# Minibinder design against an Actinomycetes alpha/beta fold hydrolase

Target sequence: MISDPSDAAKLIDARRGDPAFDTALQAFEAGPDVSDDDAFNAWNRATAPIGYRKWDVAEQRHAEIGRWDLAAAQDYFRVQPPADLPSRLGAVTAPTLVIAGDSDCLTGFAPVIALADLFPHGEVAVIEECGHYPWIEQPAEFRRAVDEFLARPPRT

Starting binder sequence: MTEIVIDEYGNPVIKRDDDEVELELPPVPGIPPKKQPPVFKTKDAVVLVDVELTPEQWDKLVDFLLKS

Predicted starting complex, target first:
Amino acid sequence: MISDPSDAAKLIDARRGDPAFDTALQAFEAGPDVSDDDAFNAWNRATAPIGYRKWDVAEQRHAEIGRWDLAAAQDYFRVQPPADLPSRLGAVTAPTLVIAGDSDCLTGFAPVIALADLFPHGEVAVIEECGHYPWIEQPAEFRRAVDEFLARPPRT
Amino acid sequence: MTEIVIDEYGNPVIKRDDDEVELELPPVPGIPPKKQPPVFKTKDAVVLVDVELTPEQWDKLVDFLLKS
């Protein structure tokens, strides 16, 4: 299982049977190779398809960008929301849009939706057939969601 | 009209005609920039894309959002 107890398991089940996804899932379930930076980055490349709804040239090209420092990655993945996050976000008066892909097997879908509820004027744009990278996977829908949201008058 | 340009790090850059679109969170050293969720702000609104942030990034985001 990729994950934690979020709704990611349901999203993963919907993807089983896709050869690229199944291969990446096997690599993920074997656990990260933490022998050194090169090994860790090779593992990240092997698991990369999980983060995308499709695995075509655009996704493959995007997945090759960047490199992890293993030590930094280990710190990064310990991320938890601050305990006072709800009260601090409750003070944000600006309209806030949270964009989520409906097939994001890395984060899950429900946690991203729940974040929007912490904002007084939070909204969600759900992008269908989309994983972790809407600006790569569904660029027209991503642009439309942003454009429509930013074109609206501010709320009080 | 909103234009989205993909930079050399695989991240979206949002451009609008006369609307200033700022800011992004500071990059975390050793983490690929494309793995650091995009955050955009205009004078009047905020756009967040998939937010798995470190505690430090959350602090900076909240400070950014609450700045007058």

All structures and outcomes here were computed, and none was measured.

## Variant 1

Together, the binder changes Ile6Glu, Arg16Leu and Asp50Ala were predicted to diminish binding. Strand residue Ile6 had packed against target Trp135 and Ile136, a hydrophobic surface that glutamate only grazed. In the loops, Leu16 lost target Leu150, and Ala50 gave up hydrogen bonds to target Thr107 and His132.

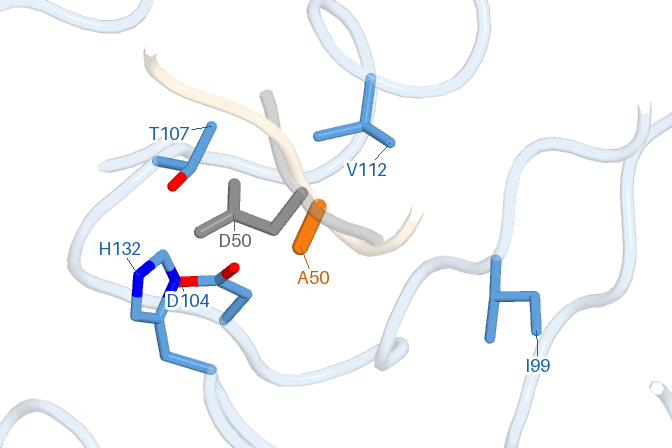
Asp50Ala near target Ile99, Thr107 and His132, with the old side chain gray, the new one orange and target residues blue. Dashes in these pictures mark polar contacts in a single prediction; the text follows the consensus of the predictions, so the two can differ.

## Variant 2

Pro12Val, Arg16Lys and Val46Phe were predicted to diminish binding sharply. Pro12 had rested on target Trp135 and Phe142, while Val46 paired its strand backbone with target Pro95 and Leu97. Phenylalanine may have crowded that pairing, but no reliable pose emerged to show it.

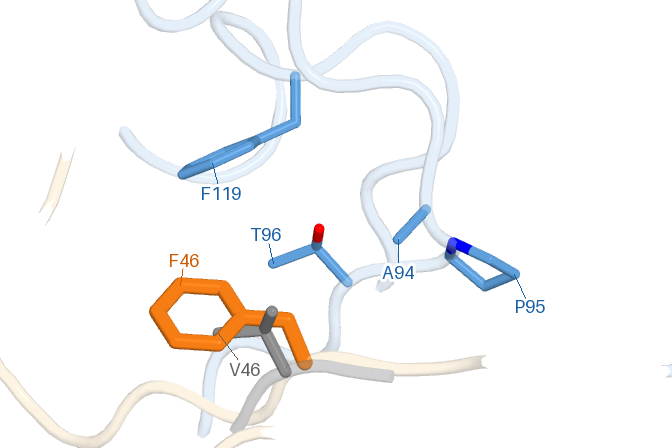
Val46Phe near target Pro95, Thr96 and Phe119.

## Variant 3

Predicted binding diminished with Ile14Thr, Arg16Met and Ala45Leu. The larger strand residue Leu45 reached target Pro95 and Leu150 as well as Phe149. However, positions 14 and 16 let go of target Val146 and Leu150, respectively, which may have outweighed that gain.

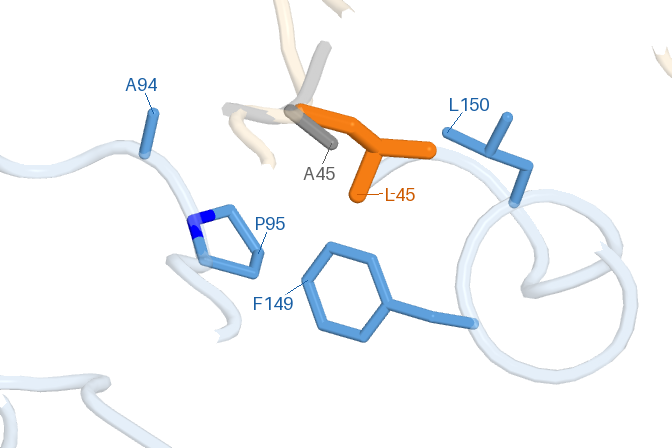
Ala45Leu near target Pro95, Phe149 and Leu150.

## Variant 4

Lys34Pro alone was predicted to diminish binding. This loop position still touched target His62 and Ile65 but lost its hydrogen bond to the Ile65 backbone. Binder Lys35 also lost its bonds to target Tyr76 and Tyr133, suggesting that the rigid proline had reshaped the loop.

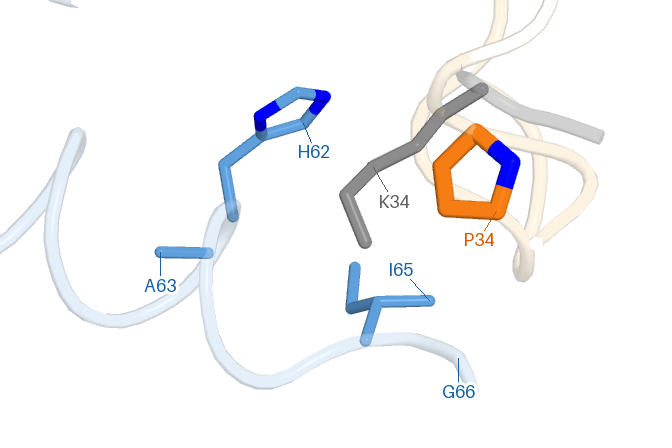
Lys34Pro near target His62, Ala63 and Ile65.

## Variant 5

Tyr9Met, Gly10Leu and Gly30Lys were predicted to diminish binding greatly, leaving no trustworthy pose. Tyr9 had only brushed the target, but Gly10 had made backbone hydrogen bonds to target His62 and Trp135, and Gly30 to target Asp69. Glycine permits backbone shapes that larger residues resist, a possible explanation.

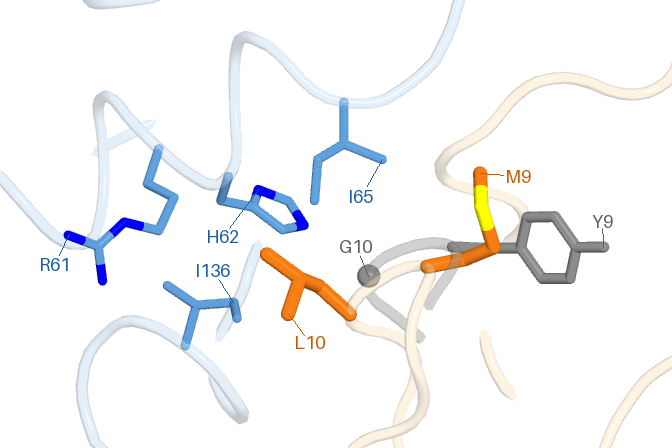
Gly10Leu and Tyr9Met near target His62, Ile65 and Ile136.

## Variant 6

Combining Ile31Met, Asp50Tyr and Leu65His was predicted to diminish binding. Loop residue Ile31 had covered target Trp68, Ala72, Ala73 and Tyr76, whereas methionine kept only Trp68. Tyr50 packed against target His132 and Trp135 but lost the aspartate's hydrogen bonds. In the helix, His65 put a polar ring against nonpolar target Val92 and Ala94.

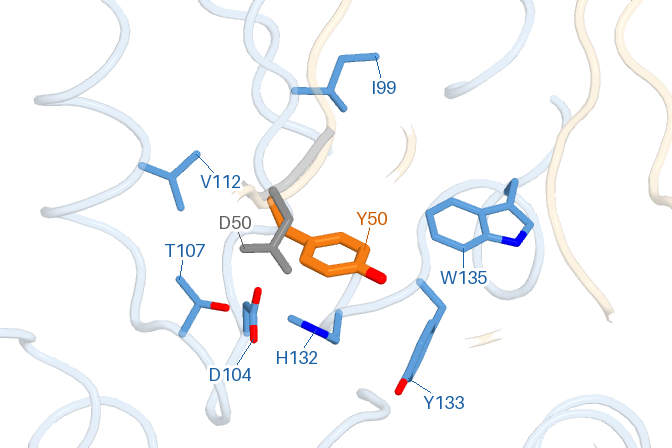
Asp50Tyr near target Ile99, His132 and Trp135.

## Variant 7

With Gly30Ser, Glu52His and Val62Ile, predicted binding diminished. His52 still bonded to target Tyr76, and helical Ile62 added target Leu89. Ser30, however, lost the backbone bond to target Asp69, and neighbouring binder Ile31 slipped off target Ala72, perhaps because the loop had shifted.

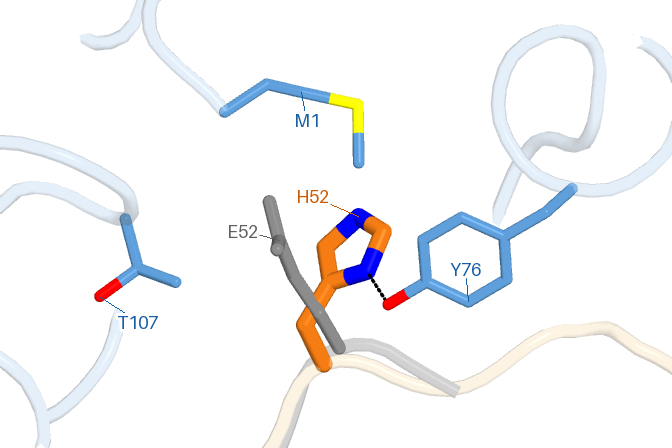
Glu52His near target Met1, Tyr76 and Thr107.

## Variant 8

The single change Asn11Asp was predicted to diminish binding. Both strand residues merely grazed target Trp135, so the contacts did not explain the cost of the added negative charge.

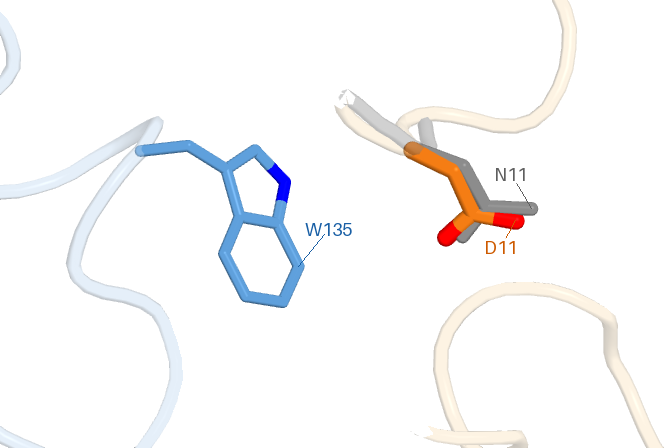
Asn11Asp beside target Trp135.

## Variant 9

Glu52Gln was predicted to leave binding essentially unchanged and was not kept. Glutamine preserved the loop's backbone hydrogen bond to target Tyr76 and added packing there, suggesting that the charge was dispensable.

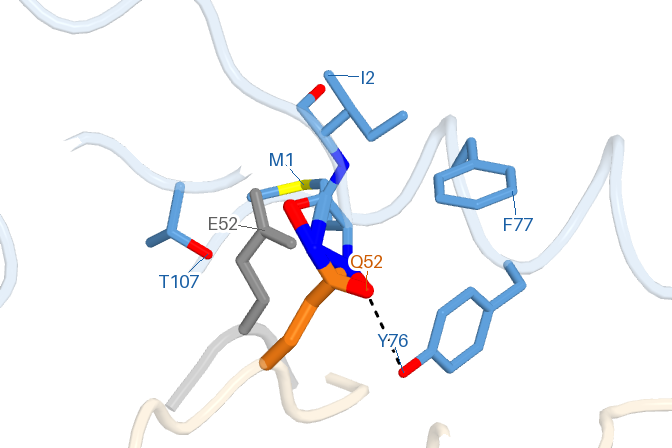
Glu52Gln near target Tyr76, Phe77 and Thr107.

## Variant 10

Gly10Asp, Lys34Glu and Leu53Tyr together were predicted to diminish binding. Asp10 kept its backbone bond to target Trp135 but lost the one to target His62. Glu34 exchanged the lysine's bond to target Ile65 for one from its backbone to His62. Loop position 53 made no lasting contact either way.

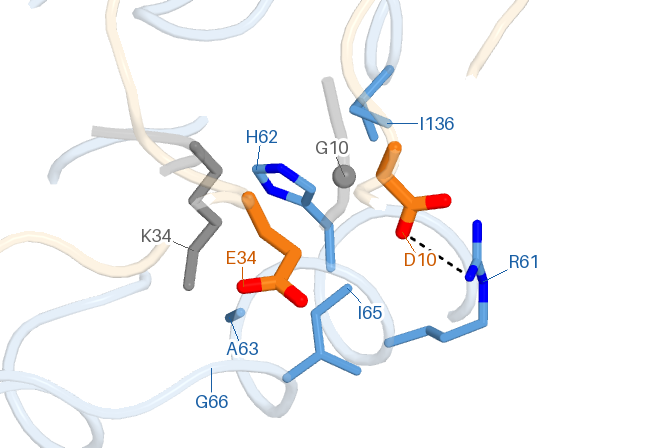
Lys34Glu and Gly10Asp near target His62, Ile65 and Ile136.

## Variant 11

Predicted binding diminished under Thr42Met, Val62Trp and Leu66Met. Strand position 42 stayed on target Leu150. In the helix, Trp62 added target Ala91, but Met66 largely withdrew from target Ala91 and Val92. Binder Asp63 lost its salt bridge to target Arg88, possibly displaced by the bulky tryptophan.

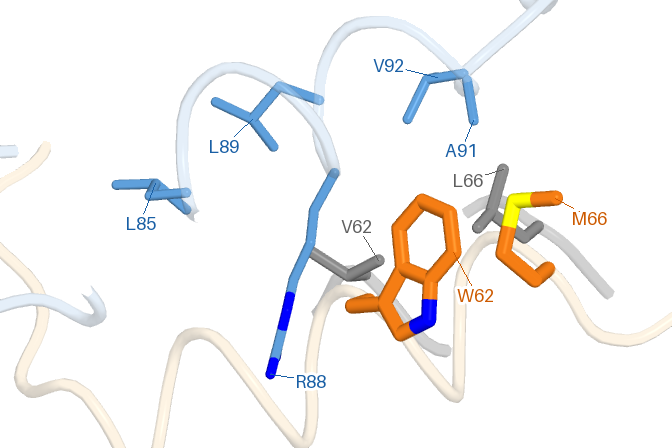
Val62Trp and Leu66Met near target Arg88, Ala91 and Val92.

## Variant 12

On its own, Lys34Glu was predicted to diminish binding, so it could account for the loss in variant 10. Glutamate again gave up packing on target His62 and Ala63, and binder Thr2 again lost its bonds to target Asp147. A short, acidic side chain apparently suited this loop poorly.

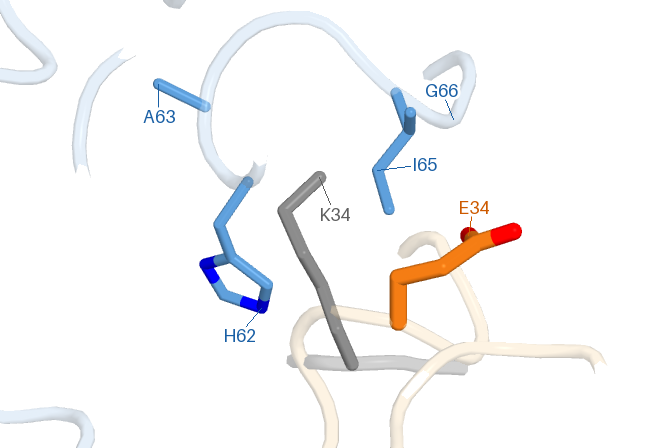
Lys34Glu near target His62, Ala63 and Ile65.

## Variant 13

Leu53Asn made no appreciable difference to predicted binding, and the starting design remained the current lead. Leucine had made no stable target contact and asparagine only brushed target Ile2, consistent with a peripheral position.

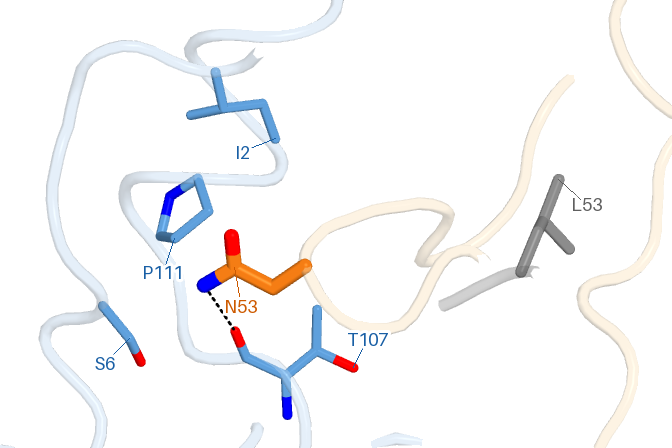
Leu53Asn near target Ile2, Thr107 and Pro111, with the old binder overlaid on the new pose.

## Variant 14

Ala45Gly, Leu48Phe and Asp50Pro were predicted to boost binding, and this variant became the current lead. Gly45 loosened contact with target Phe149. Phe48 kept the strand pairing with target Leu97 and Ile99 and extended its hydrophobic packing to target Leu115.

Pro50 traded hydrogen bonds for packing on target Val98, Ala100, Thr107 and Val112. It also removed a negative charge near target Asp104, although alanine and tyrosine had done so too, in variants that fared worse. Better nonpolar fit may have helped, but no change was tested alone.

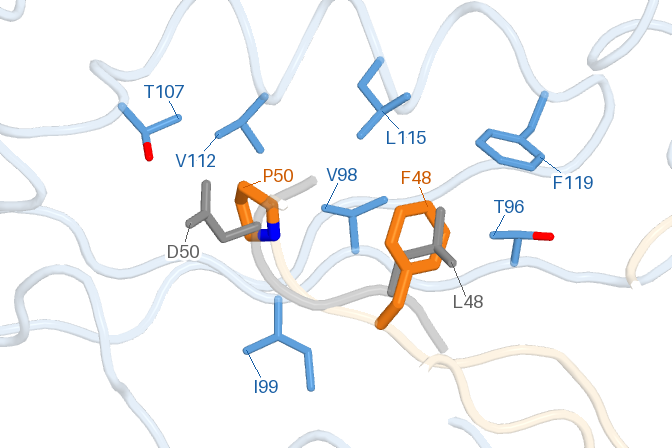
Leu48Phe and Asp50Pro near target Val98, Val112, Leu115 and Phe119.

## Variant 15

Against the new lead, Arg16Val was predicted to diminish binding. Valine still touched target Leu150, but binder Asp44 no longer did. The long arginine may have helped organize this edge of the interface.

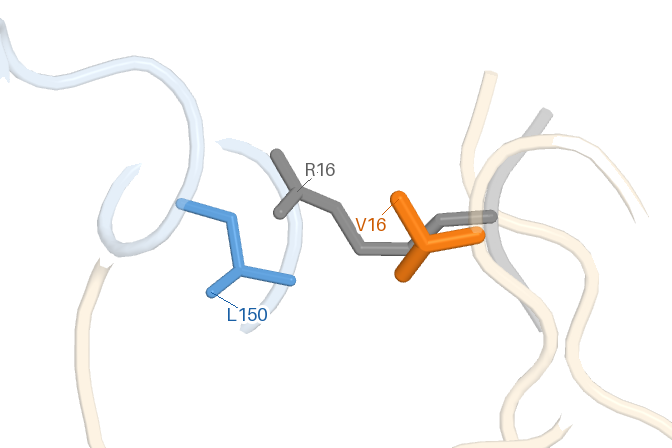
Arg16Val beside target Leu150.

## Variant 16

Lys34Ile was predicted to boost binding and was carried forward into the current lead. In the previous lead, lysine had bonded to the backbones of target His62, Ala63 and Ile65. Isoleucine lost those bonds but kept the packing on His62 and Ile65. A branched hydrophobic side chain plausibly suited this surface, without glutamate's charge or proline's backbone constraint.

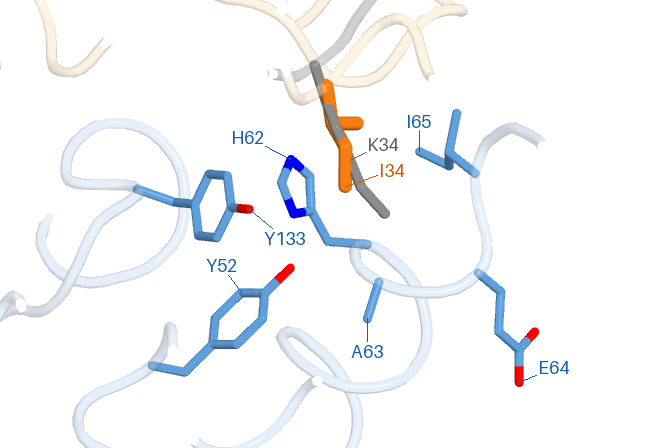
Lys34Ile near target His62, Ala63 and Ile65.

## Variant 17

Ile31Leu, Leu65Thr and Leu66Val were predicted to diminish binding substantially. Leu31 and Val66 retained their partners, while the smaller, polar Thr65 kept target Val92 but lost target Phe119. Shortening two helix side chains may have weakened the hydrophobic fit, though the contacts only partly explained so large a drop.

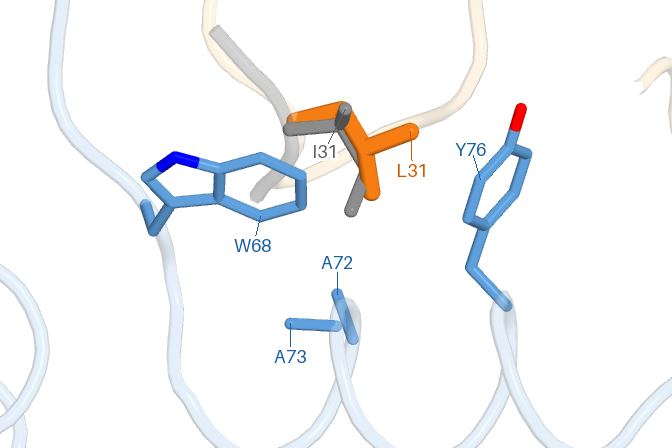
Ile31Leu near target Trp68, Ala72 and Tyr76.

## Variant 18

Predicted binding diminished steeply with Met1Ser, Phe48Asp and Val62Leu. The pose shifted, and none of the three positions held a target contact. Phe48 had packed on target Thr96, Val98 and Phe119 while pairing strands, so a charge on this largely hydrophobic patch was a likely cause, though it was not isolated.

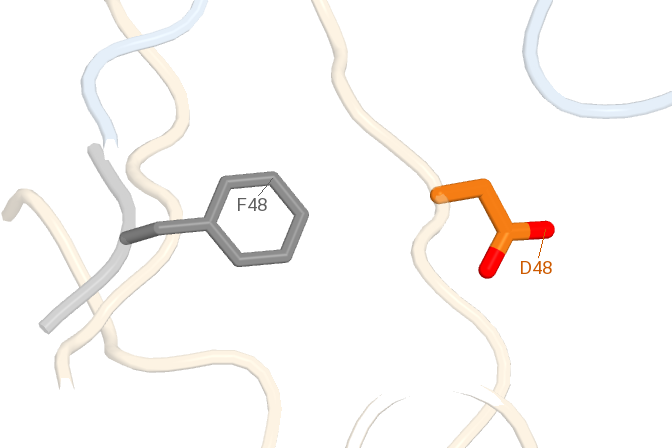
Phe48Asp with the old binder overlaid on the new pose, and no target residue close enough to draw.

## Variant 19

Lys67Glu was predicted to diminish binding markedly. Neither residue, near the binder's C terminus, made a lasting target contact, so the contacts left the effect of this charge reversal unexplained.

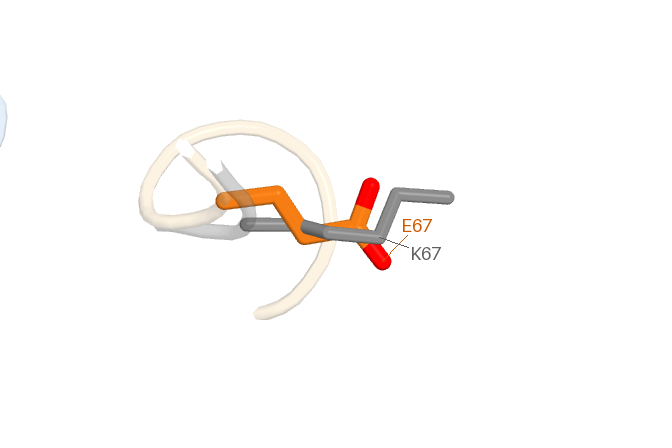
Lys67Glu, with no target residue close enough to draw.

## Final design

Variant 16 was the best overall, carrying Ala45Gly, Leu48Phe, Asp50Pro and Lys34Ile. It was predicted to bind far better than the start, with a confidently modelled interface.

Final binder sequence: MTEIVIDEYGNPVIKRDDDEVELELPPVPGIPPIKQPPVFKTKDGVVFVPVELTPEQWDKLVDFLLKS

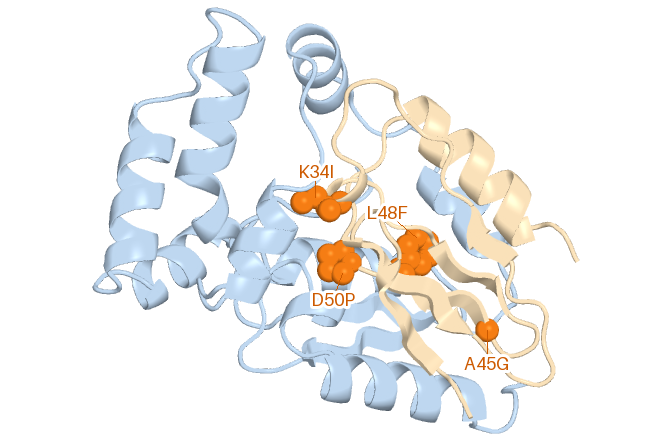
The final complex, with the target pale blue, the binder pale orange and the changed side chains as orange spheres.

## What the predictions favor

The predictions favored a nonpolar binder strand at positions 46 to 48, paired with the target backbone at Pro95, Leu97 and Ile99, with Phe48 covering target Val98 and Phe119. Gly45 and Pro50 accompanied that gain, though Pro50's partners varied, becoming target His132 and Pro134 in the final model.

Binder Ile4, Ile6, Pro12 and Ile14 supplied hydrophobic cover for target Trp135, Ile136, Phe142 and Val146. In the loop, binder Ile31 lay against target Trp68 and Tyr76, and Ile34 against target His62 and Ile65. The binder helix used Trp58, Val62, Leu65 and Leu66 for packing, while Asp59 and Asp63 formed salt bridges with target Arg88.

Single changes argued against proline or glutamate at binder position 34, aspartate at 11, valine at 16 and glutamate at 67. Combined changes suggested, less firmly, keeping Gly10 and Gly30 and avoiding charged or polar residues at 6, 48 and 65. Positions 52 and 53 tolerated glutamine and asparagine, respectively.